Engineer: The target is an HTH cro/C1-type domain-containing protein, and our starting design is a 70-residue minibinder.

Target: MGQGTLLFRASLGAVLRAERMRQSMTLRDLSARARVSLGYISEIERGQKEASSELLAALCEALDLPLSSVLRDVSDHVETQELALLPVPGLVERDLRAGDGDVVASAA

Starting binder: DFIDDILDEIHEFLNNILDILAVAIDKYEQILEENPDDEEARKILLKAYIAYGIFKGQFSFIIYLKKKRQ

Here is the predicted structure of the unmutated complex.
């Protein structure tokens, strides 16, 4: 299983959990509204299971969120995690070109 | 502010406890559906229901406090 698949699974889980908590919903509340097994939602939120497209749609509907909004948030979360995995700036990177590679940016 | 940060931490803590209890309740409800006479599972489930009710009350109060400050 590739790093991107694990990162997607974890990011989707984190986004769904954050949104459920923002709405002050418990796992029981979401399970009842989505008509999805509570244990399955719990495992998805922790990145331990894949969410099928049907399941994801049901969760989005229960959270009253467009799927596109969720996917956008997942994309942002994945990007943040990918950036956190990069080496410390300036170690092995060729940041000598204009923009992100100039000395000021590298010192950050 | 400092008070809002504390309330956010308590809110998350209580939500996490309720999530843990919800998973346990779900498991023991399934055990009792398959084995209605499992007395140990029934005792654990009853304790989990009681704990859930207590923490749900605290959770609702924290939500109320957070809304009053908005």
């Amino acid at each position: 299983m590739g790093q991107g698949t694990l990162l997607f699974r974890a990011s989707l889980g984190a986004v769904l959990r954050a949104e459920r908590m923002r709405q002050s919903m418990t796992l029981r509340d979401l399970s009842a509204r989505a008509r999805v097994s509570l244990g399955y939602i719990s495992e998805i939120e922790r990145g331990q299971k894949e969410a099928s497209s049907e399941l994801l749609a049901a969760l989005c509907e229960a959270l009253d969120l467009p799927l596109s909004s969720v996917l956008r948030d997942v994309s942002d979360h994945v990007e943040t995690q990918e950036l956190a995995l990069l080496p410390v700036p300036g170690l092995v990177e060729r940041d000598l070109r204009a923009g992100d590679g100039d000395v000021v940016a590298s010192a950050a | 502010d400092f008070i809002d940060d504390i309330l956010d931490e308590i809110h998350e803590f209580l939500n996490n406890i309720l999530d843990i209890l919800a998973v346990a309740i779900d498991k023991y409800e399934q055990i009792l559906e398959e084995n209605p006479d499992d007395e140990e599972a029934r005792k654990i489930l009853l304790k989990a229901y009681i704990a859930y009710g207590i923490f749900k009350g605290q959770f609702s109060f924290i939500i109320y406090l957070k809304k009053k400050r908005q």

Where is the site?

Analyst: It covers the target's helical residues Arg17, Arg20, Met21, Leu27, Arg28, Asp29, Leu38, Gly39 and Ser42, plus loop residues Ser24, Met25, Thr26 and Ser37. Structures and outcomes here are all computed predictions, not measurements. Each mutant builds on the incumbent, the best design so far, and is compared with it.

Engineer: In the binder's second helix, Ile63 rests against the target's Ser24. What does I63R do?

Analyst: Predicted affinity is much lower, and no reliable pose emerges. A long, charged side chain may fit this contact poorly.

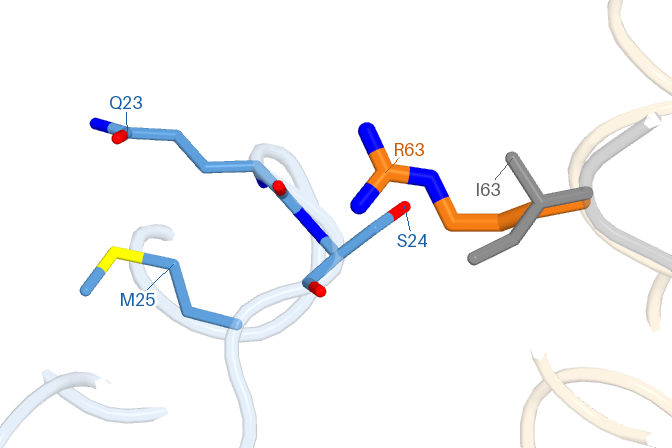
I63R on the earlier design's pose near Gln23, Ser24 and Met25, with old side chains gray, new ones orange and target residues blue throughout. Here and below, any dashes link polar atoms that lie close in one sampled model; the discussion ignores those that don't recur across predictions.

Engineer: And G53E? Gly53 makes no steady target contact.

Analyst: It is expected to enhance affinity, so Glu53 joins the incumbent. It makes no steady contact either, but may firm up the helix, since glutamate is a better helix former than glycine.

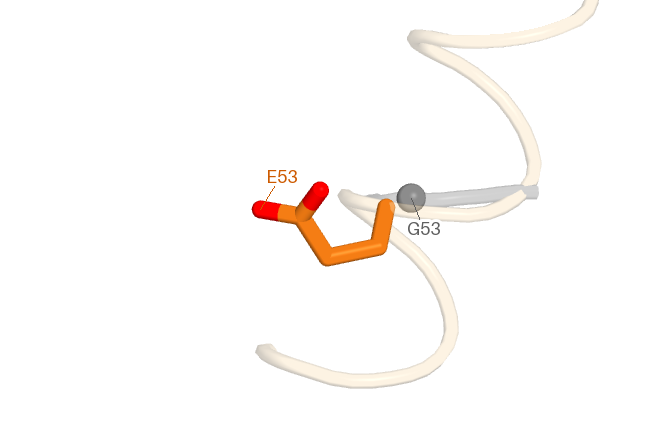
G53E, with no target residue nearby.

Engineer: What about N15D, N16Q and A22G together? In the first helix, Asn15 hydrogen-bonds to the target's Arg20 and touches Met21, Asn16 bonds to Arg17, and Ala22 meets Arg28 and Leu38.

Analyst: They are predicted to diminish binding. Asp15 forms salt bridges with Arg17 and Arg20, but the binder's Asp19 loses its own to both. Gln16 has no steady partner, and Gly22 only grazes Ala22's partners. Any of these could matter.

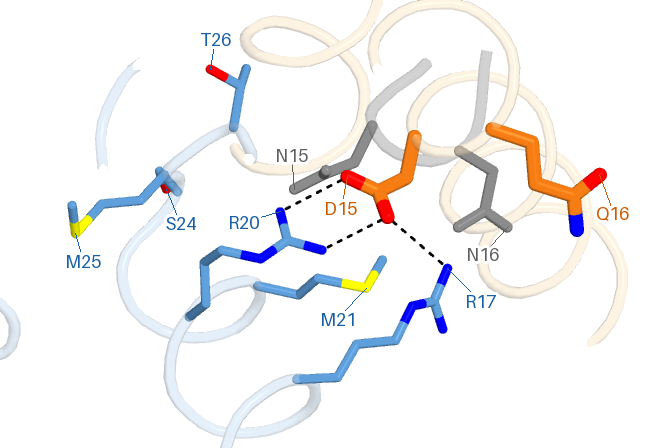
N15D and N16Q near Arg17, Arg20 and Met21.

Engineer: Neither Glu53 nor Gln58 steadily touches the target. How does E53G with Q58K fare?

Analyst: The pair is predicted to destabilize the complex greatly, leaving the pose uncertain. Restoring glycine probably contributes, but contacts don't explain the drop.

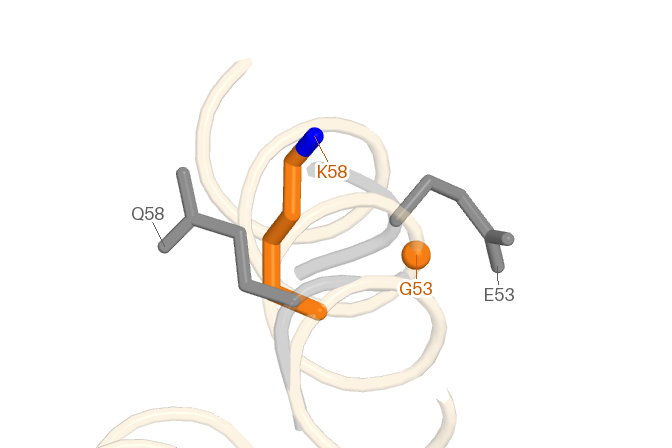
E53G and Q58K on the earlier pose, with no target residue nearby.

Engineer: Take N16D with D26L. Asn16 bonds to the target's Arg17, and the binder's Asp26 lies against Leu38.

Analyst: Predicted affinity is lower. Asp16 gains a salt bridge to Arg17, but Leu26 merely brushes Gly39, and Ala22 loses its contact with Arg28. Poorer packing may outweigh the new charge pair.

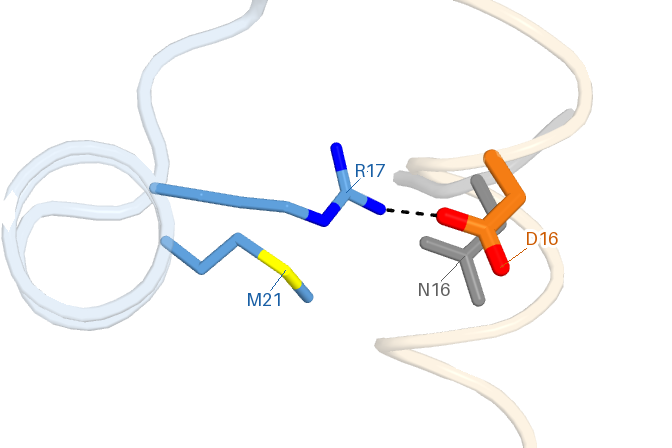
N16D near Arg17 and Met21.

Engineer: What if N16S alone replaces that partner of the target's Arg17?

Analyst: It is expected to reduce affinity sharply, with no dependable pose. Serine may be too short to keep the hydrogen bond.

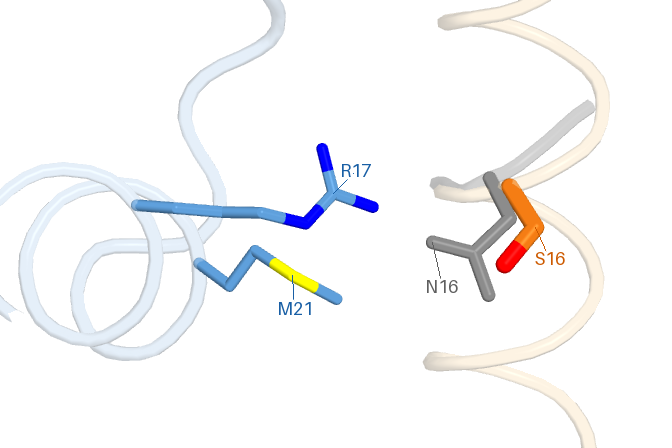
N16S on the earlier pose, near Arg17 and Met21.

Engineer: Consider D19N with F59Y. Asp19 pairs with the target's Arg17 and Arg20 and touches Leu27, though Glu45 is close. Phe59 covers Ser24 and Thr26.

Analyst: Predicted affinity is far lower, and the binder's placement is unclear. Removing the charge that engages two arginines is a plausible cause, though tyrosine's added hydroxyl could also interfere.

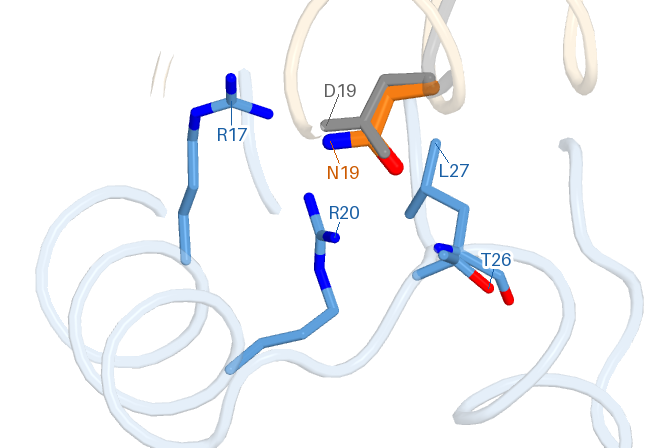
D19N on the earlier pose, near Arg17, Arg20 and Leu27.

Engineer: And N15I with D26F? Asn15 contacts the target's Arg20 and Met21, while Asp26 meets Leu38.

Analyst: This mutant is predicted to boost binding greatly and becomes the incumbent. Ile15 nestles against Met21 and Ser24, Phe26 covers Leu38 and Gly39, and Asp19 gains a hydrogen bond to Leu27's backbone. Nonpolar side chains probably suit the exposed methionine and leucine, while glycine leaves room for a ring.

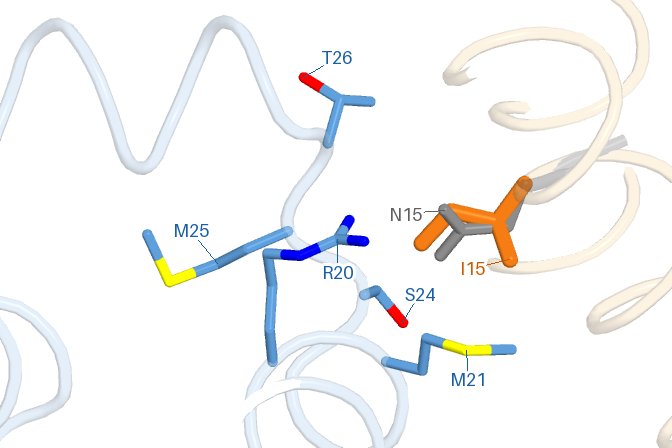
N15I near Arg20, Met21 and Ser24.

Engineer: Lys56 just grazes the target's Thr26 and Asp29. What does K56R do?

Analyst: Predicted affinity is essentially unchanged, so lysine stays. Arg56 forms a salt bridge with Asp29, perhaps too exposed to water to add much.

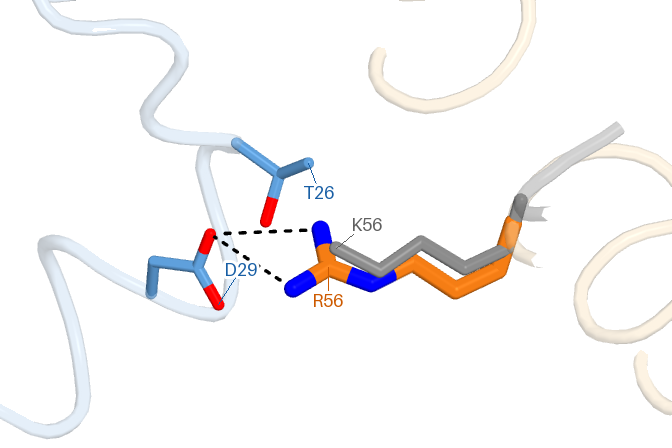
K56R near Thr26 and Asp29.

Engineer: How about Q30N? Gln30 has no steady target partner.

Analyst: Expected affinity stays about level, and Gln30 remains. Asn30 finds no partner either, so the shortening probably matters little.

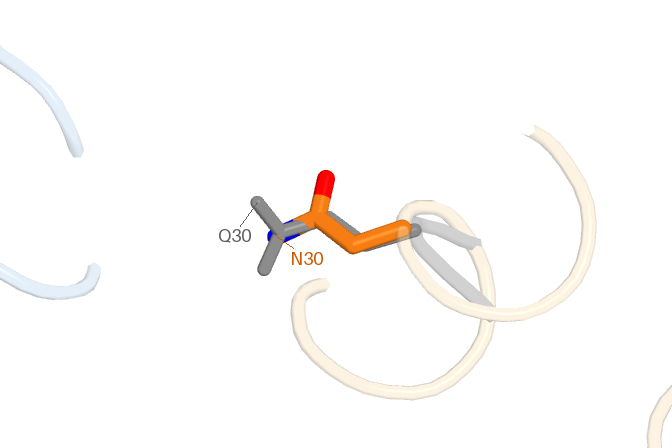
Q30N, with no target residue nearby.

Engineer: Ile10, Leu46 and Ile50 also lack steady target contacts. What comes of I10L, L46K and I50K?

Analyst: Together they are predicted to stabilize the complex, and all three enter the incumbent. None gains a steady contact, so the interface offers no explanation. The effect may lie in the binder's own fold or surface.

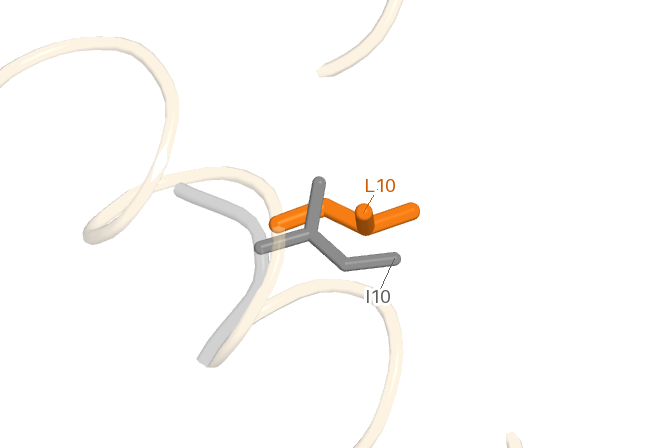
I10L, with no target residue nearby.

Engineer: His11 leans on the target's Ser24 and hydrogen-bonds to it. What about H11Y?

Analyst: Predicted affinity is much lower. Tyr11 keeps those contacts and adds backbone bonds to Met21 and Ser24, but Ile15 loses its contact with Ser24. The larger ring may disturb its neighbor's fit.

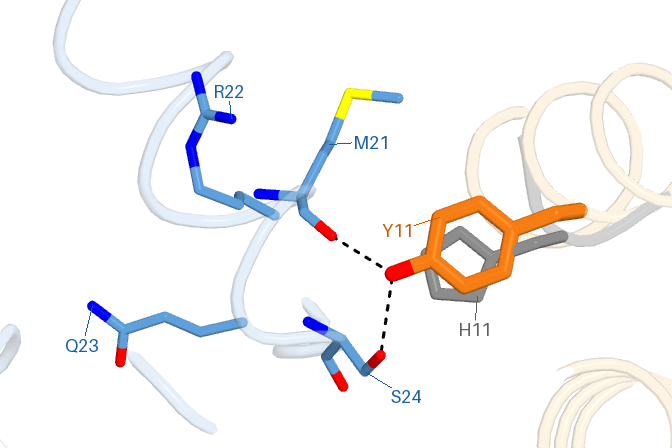
H11Y near Met21 and Ser24.

Engineer: What does F26D do, given that Phe26 covers the target's Leu38 and Gly39?

Analyst: The reversal is expected to reduce affinity. Asp26 reaches Leu38 but not Gly39. This isolates a contribution from phenylalanine, probably through its broad nonpolar face. The loss is smaller than the earlier paired gain, hinting that Ile15 helps too.

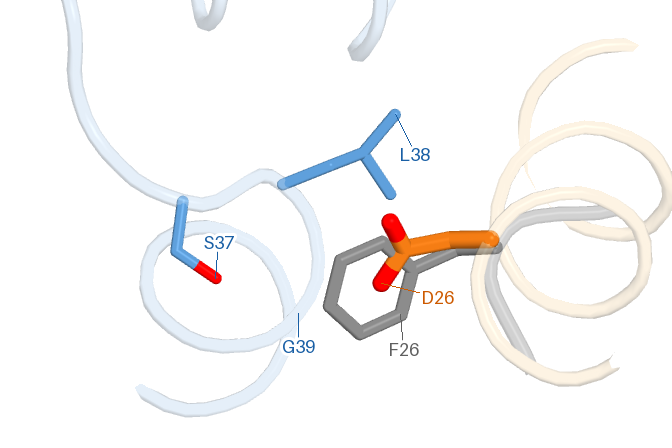
F26D near Ser37, Leu38 and Gly39.

Engineer: And A22E with F26L? Ala22 sits against the target's Arg28 and Leu38, and Phe26 against Leu38 and Gly39.

Analyst: They are predicted to diminish binding substantially. Glu22 bonds to the target's Thr26 and the backbone of Leu27 and Arg28, but Leu26 hardly reaches Leu38 or Gly39. The binder's Ile15, Leu18 and Asp19 all lose contacts, suggesting that the helix sits less snugly.

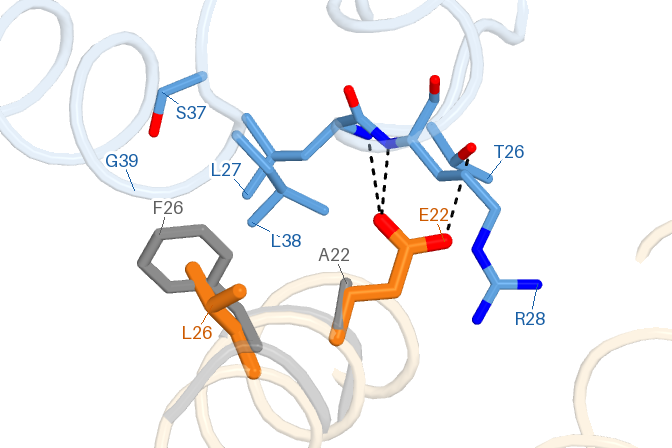
A22E and F26L near Thr26, Leu27, Arg28 and Leu38.

Engineer: Suppose we combine F26Y with F59M. Phe26 covers the target's Leu38 and Gly39, and Phe59 touches Ser24.

Analyst: Predicted affinity is far lower. Tyr26 keeps the packing and adds a hydrogen bond to Ser37, while Met59 only skims Ser24 and Thr26. Losing the ring at 59 may be costly, but neither swap is isolated.

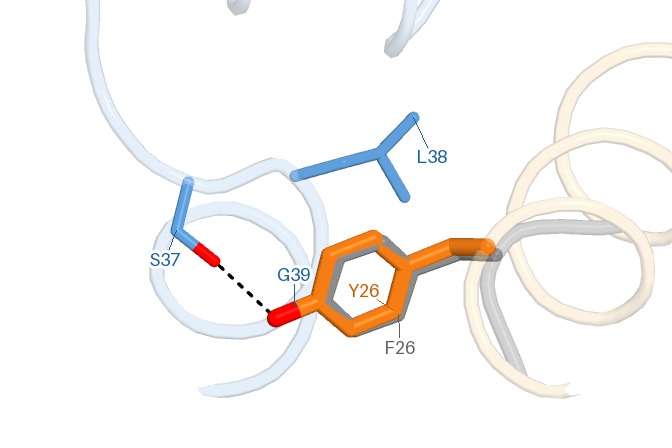
F26Y near Ser37, Leu38 and Gly39.

Engineer: Tyr52 hydrogen-bonds to the target's Thr26 and lies against Arg28. How does Y52H fare?

Analyst: It is predicted to destabilize the complex markedly. His52 still meets Arg28 but loses the Thr26 bond, and the binder's Glu12 loses Met21. Histidine probably cannot match the reach of tyrosine's hydroxyl.

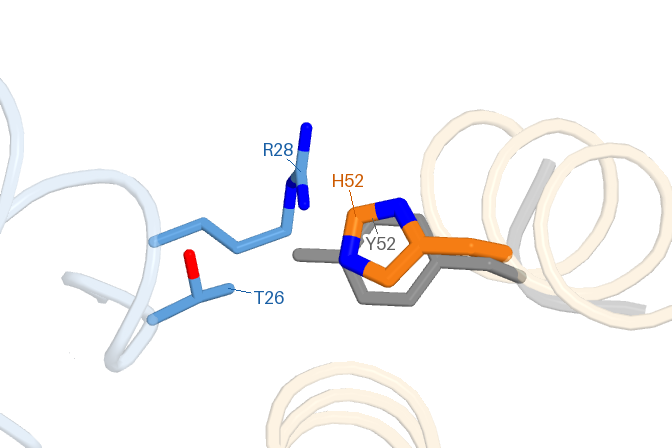
Y52H near Thr26 and Arg28.

Engineer: What about F26R with Y52W? Phe26 contacts the target's Leu38 and Gly39, and Tyr52 contacts Thr26 and Arg28.

Analyst: The pair is expected to reduce affinity steeply, and no trustworthy pose appears. Arginine would bring charge to a nonpolar patch, while tryptophan is bulkier and lacks the hydroxyl. Either could be responsible.

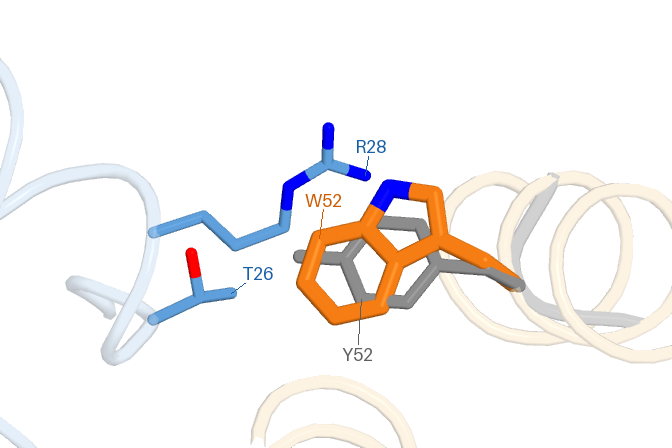
Y52W on the earlier pose, near Thr26 and Arg28.

Engineer: And F26L with K56F? Phe26 rests on the target's Leu38 and Gly39, and in this incumbent Lys56 forms a salt bridge with Asp29.

Analyst: Predicted affinity is much lower, with the pose unresolved. Phenylalanine cannot keep that salt bridge, and leucine makes little contact at 26 in other mutants, so both may contribute.

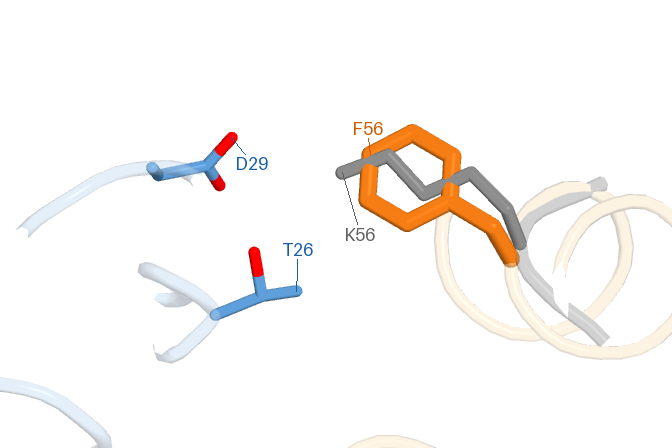
K56F on the earlier pose, near Thr26 and Asp29.

Engineer: Which design is best overall?

Analyst: The incumbent carrying I10L, N15I, D26F, L46K, I50K and G53E. Its predicted affinity is far higher than the starting design's, and its interface is modelled with confidence.

Final binder: DFIDDILDELHEFLINILDILAVAIFKYEQILEENPDDEEARKILKKAYKAYEIFKGQFSFIIYLKKKRQ

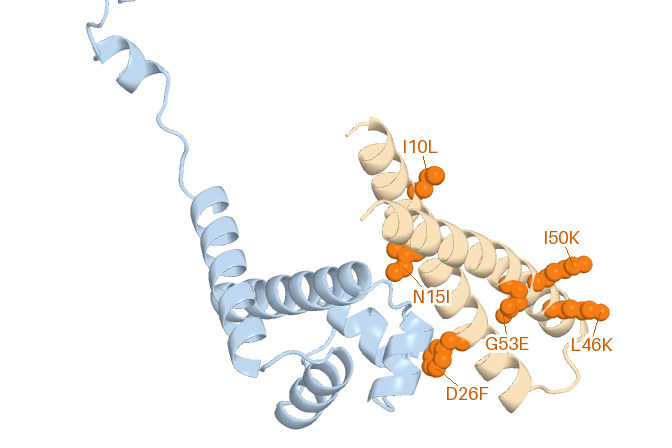
The final complex, with the target pale blue, the binder pale orange and side chains that differ from the start as orange spheres.

Engineer: So what does this target want from a binder?

Analyst: The predictions favor a polar center with nonpolar packing on either side. On the binder's first helix, acidic Asp19 engages the target's Arg17 and Arg20, with Asn16 also bonding to Arg17. Nonpolar Ile15 meets Met21, aromatic Phe26 covers Leu38 and Gly39, small Ala22 fits against Arg28 and Leu38, and His11 bonds to Ser24.

On the second helix, they favor Tyr52 for its bond to the target's Thr26, lysine or arginine at 56 facing Asp29, and nonpolar Phe59 and Ile63 against Ser24. Away from the interface, they prefer glutamate to glycine at 53.

They argue against tyrosine at 11, serine at 16, aspartate at 26, histidine at 52 and arginine at 63. Neutralizing Asp19 or replacing Ala22 or Phe59 also looks risky, though that evidence comes only from combined swaps. Above all, avoid trading close packing for extra hydrogen bonds or salt bridges, since mutants making that exchange repeatedly have lower predicted affinity.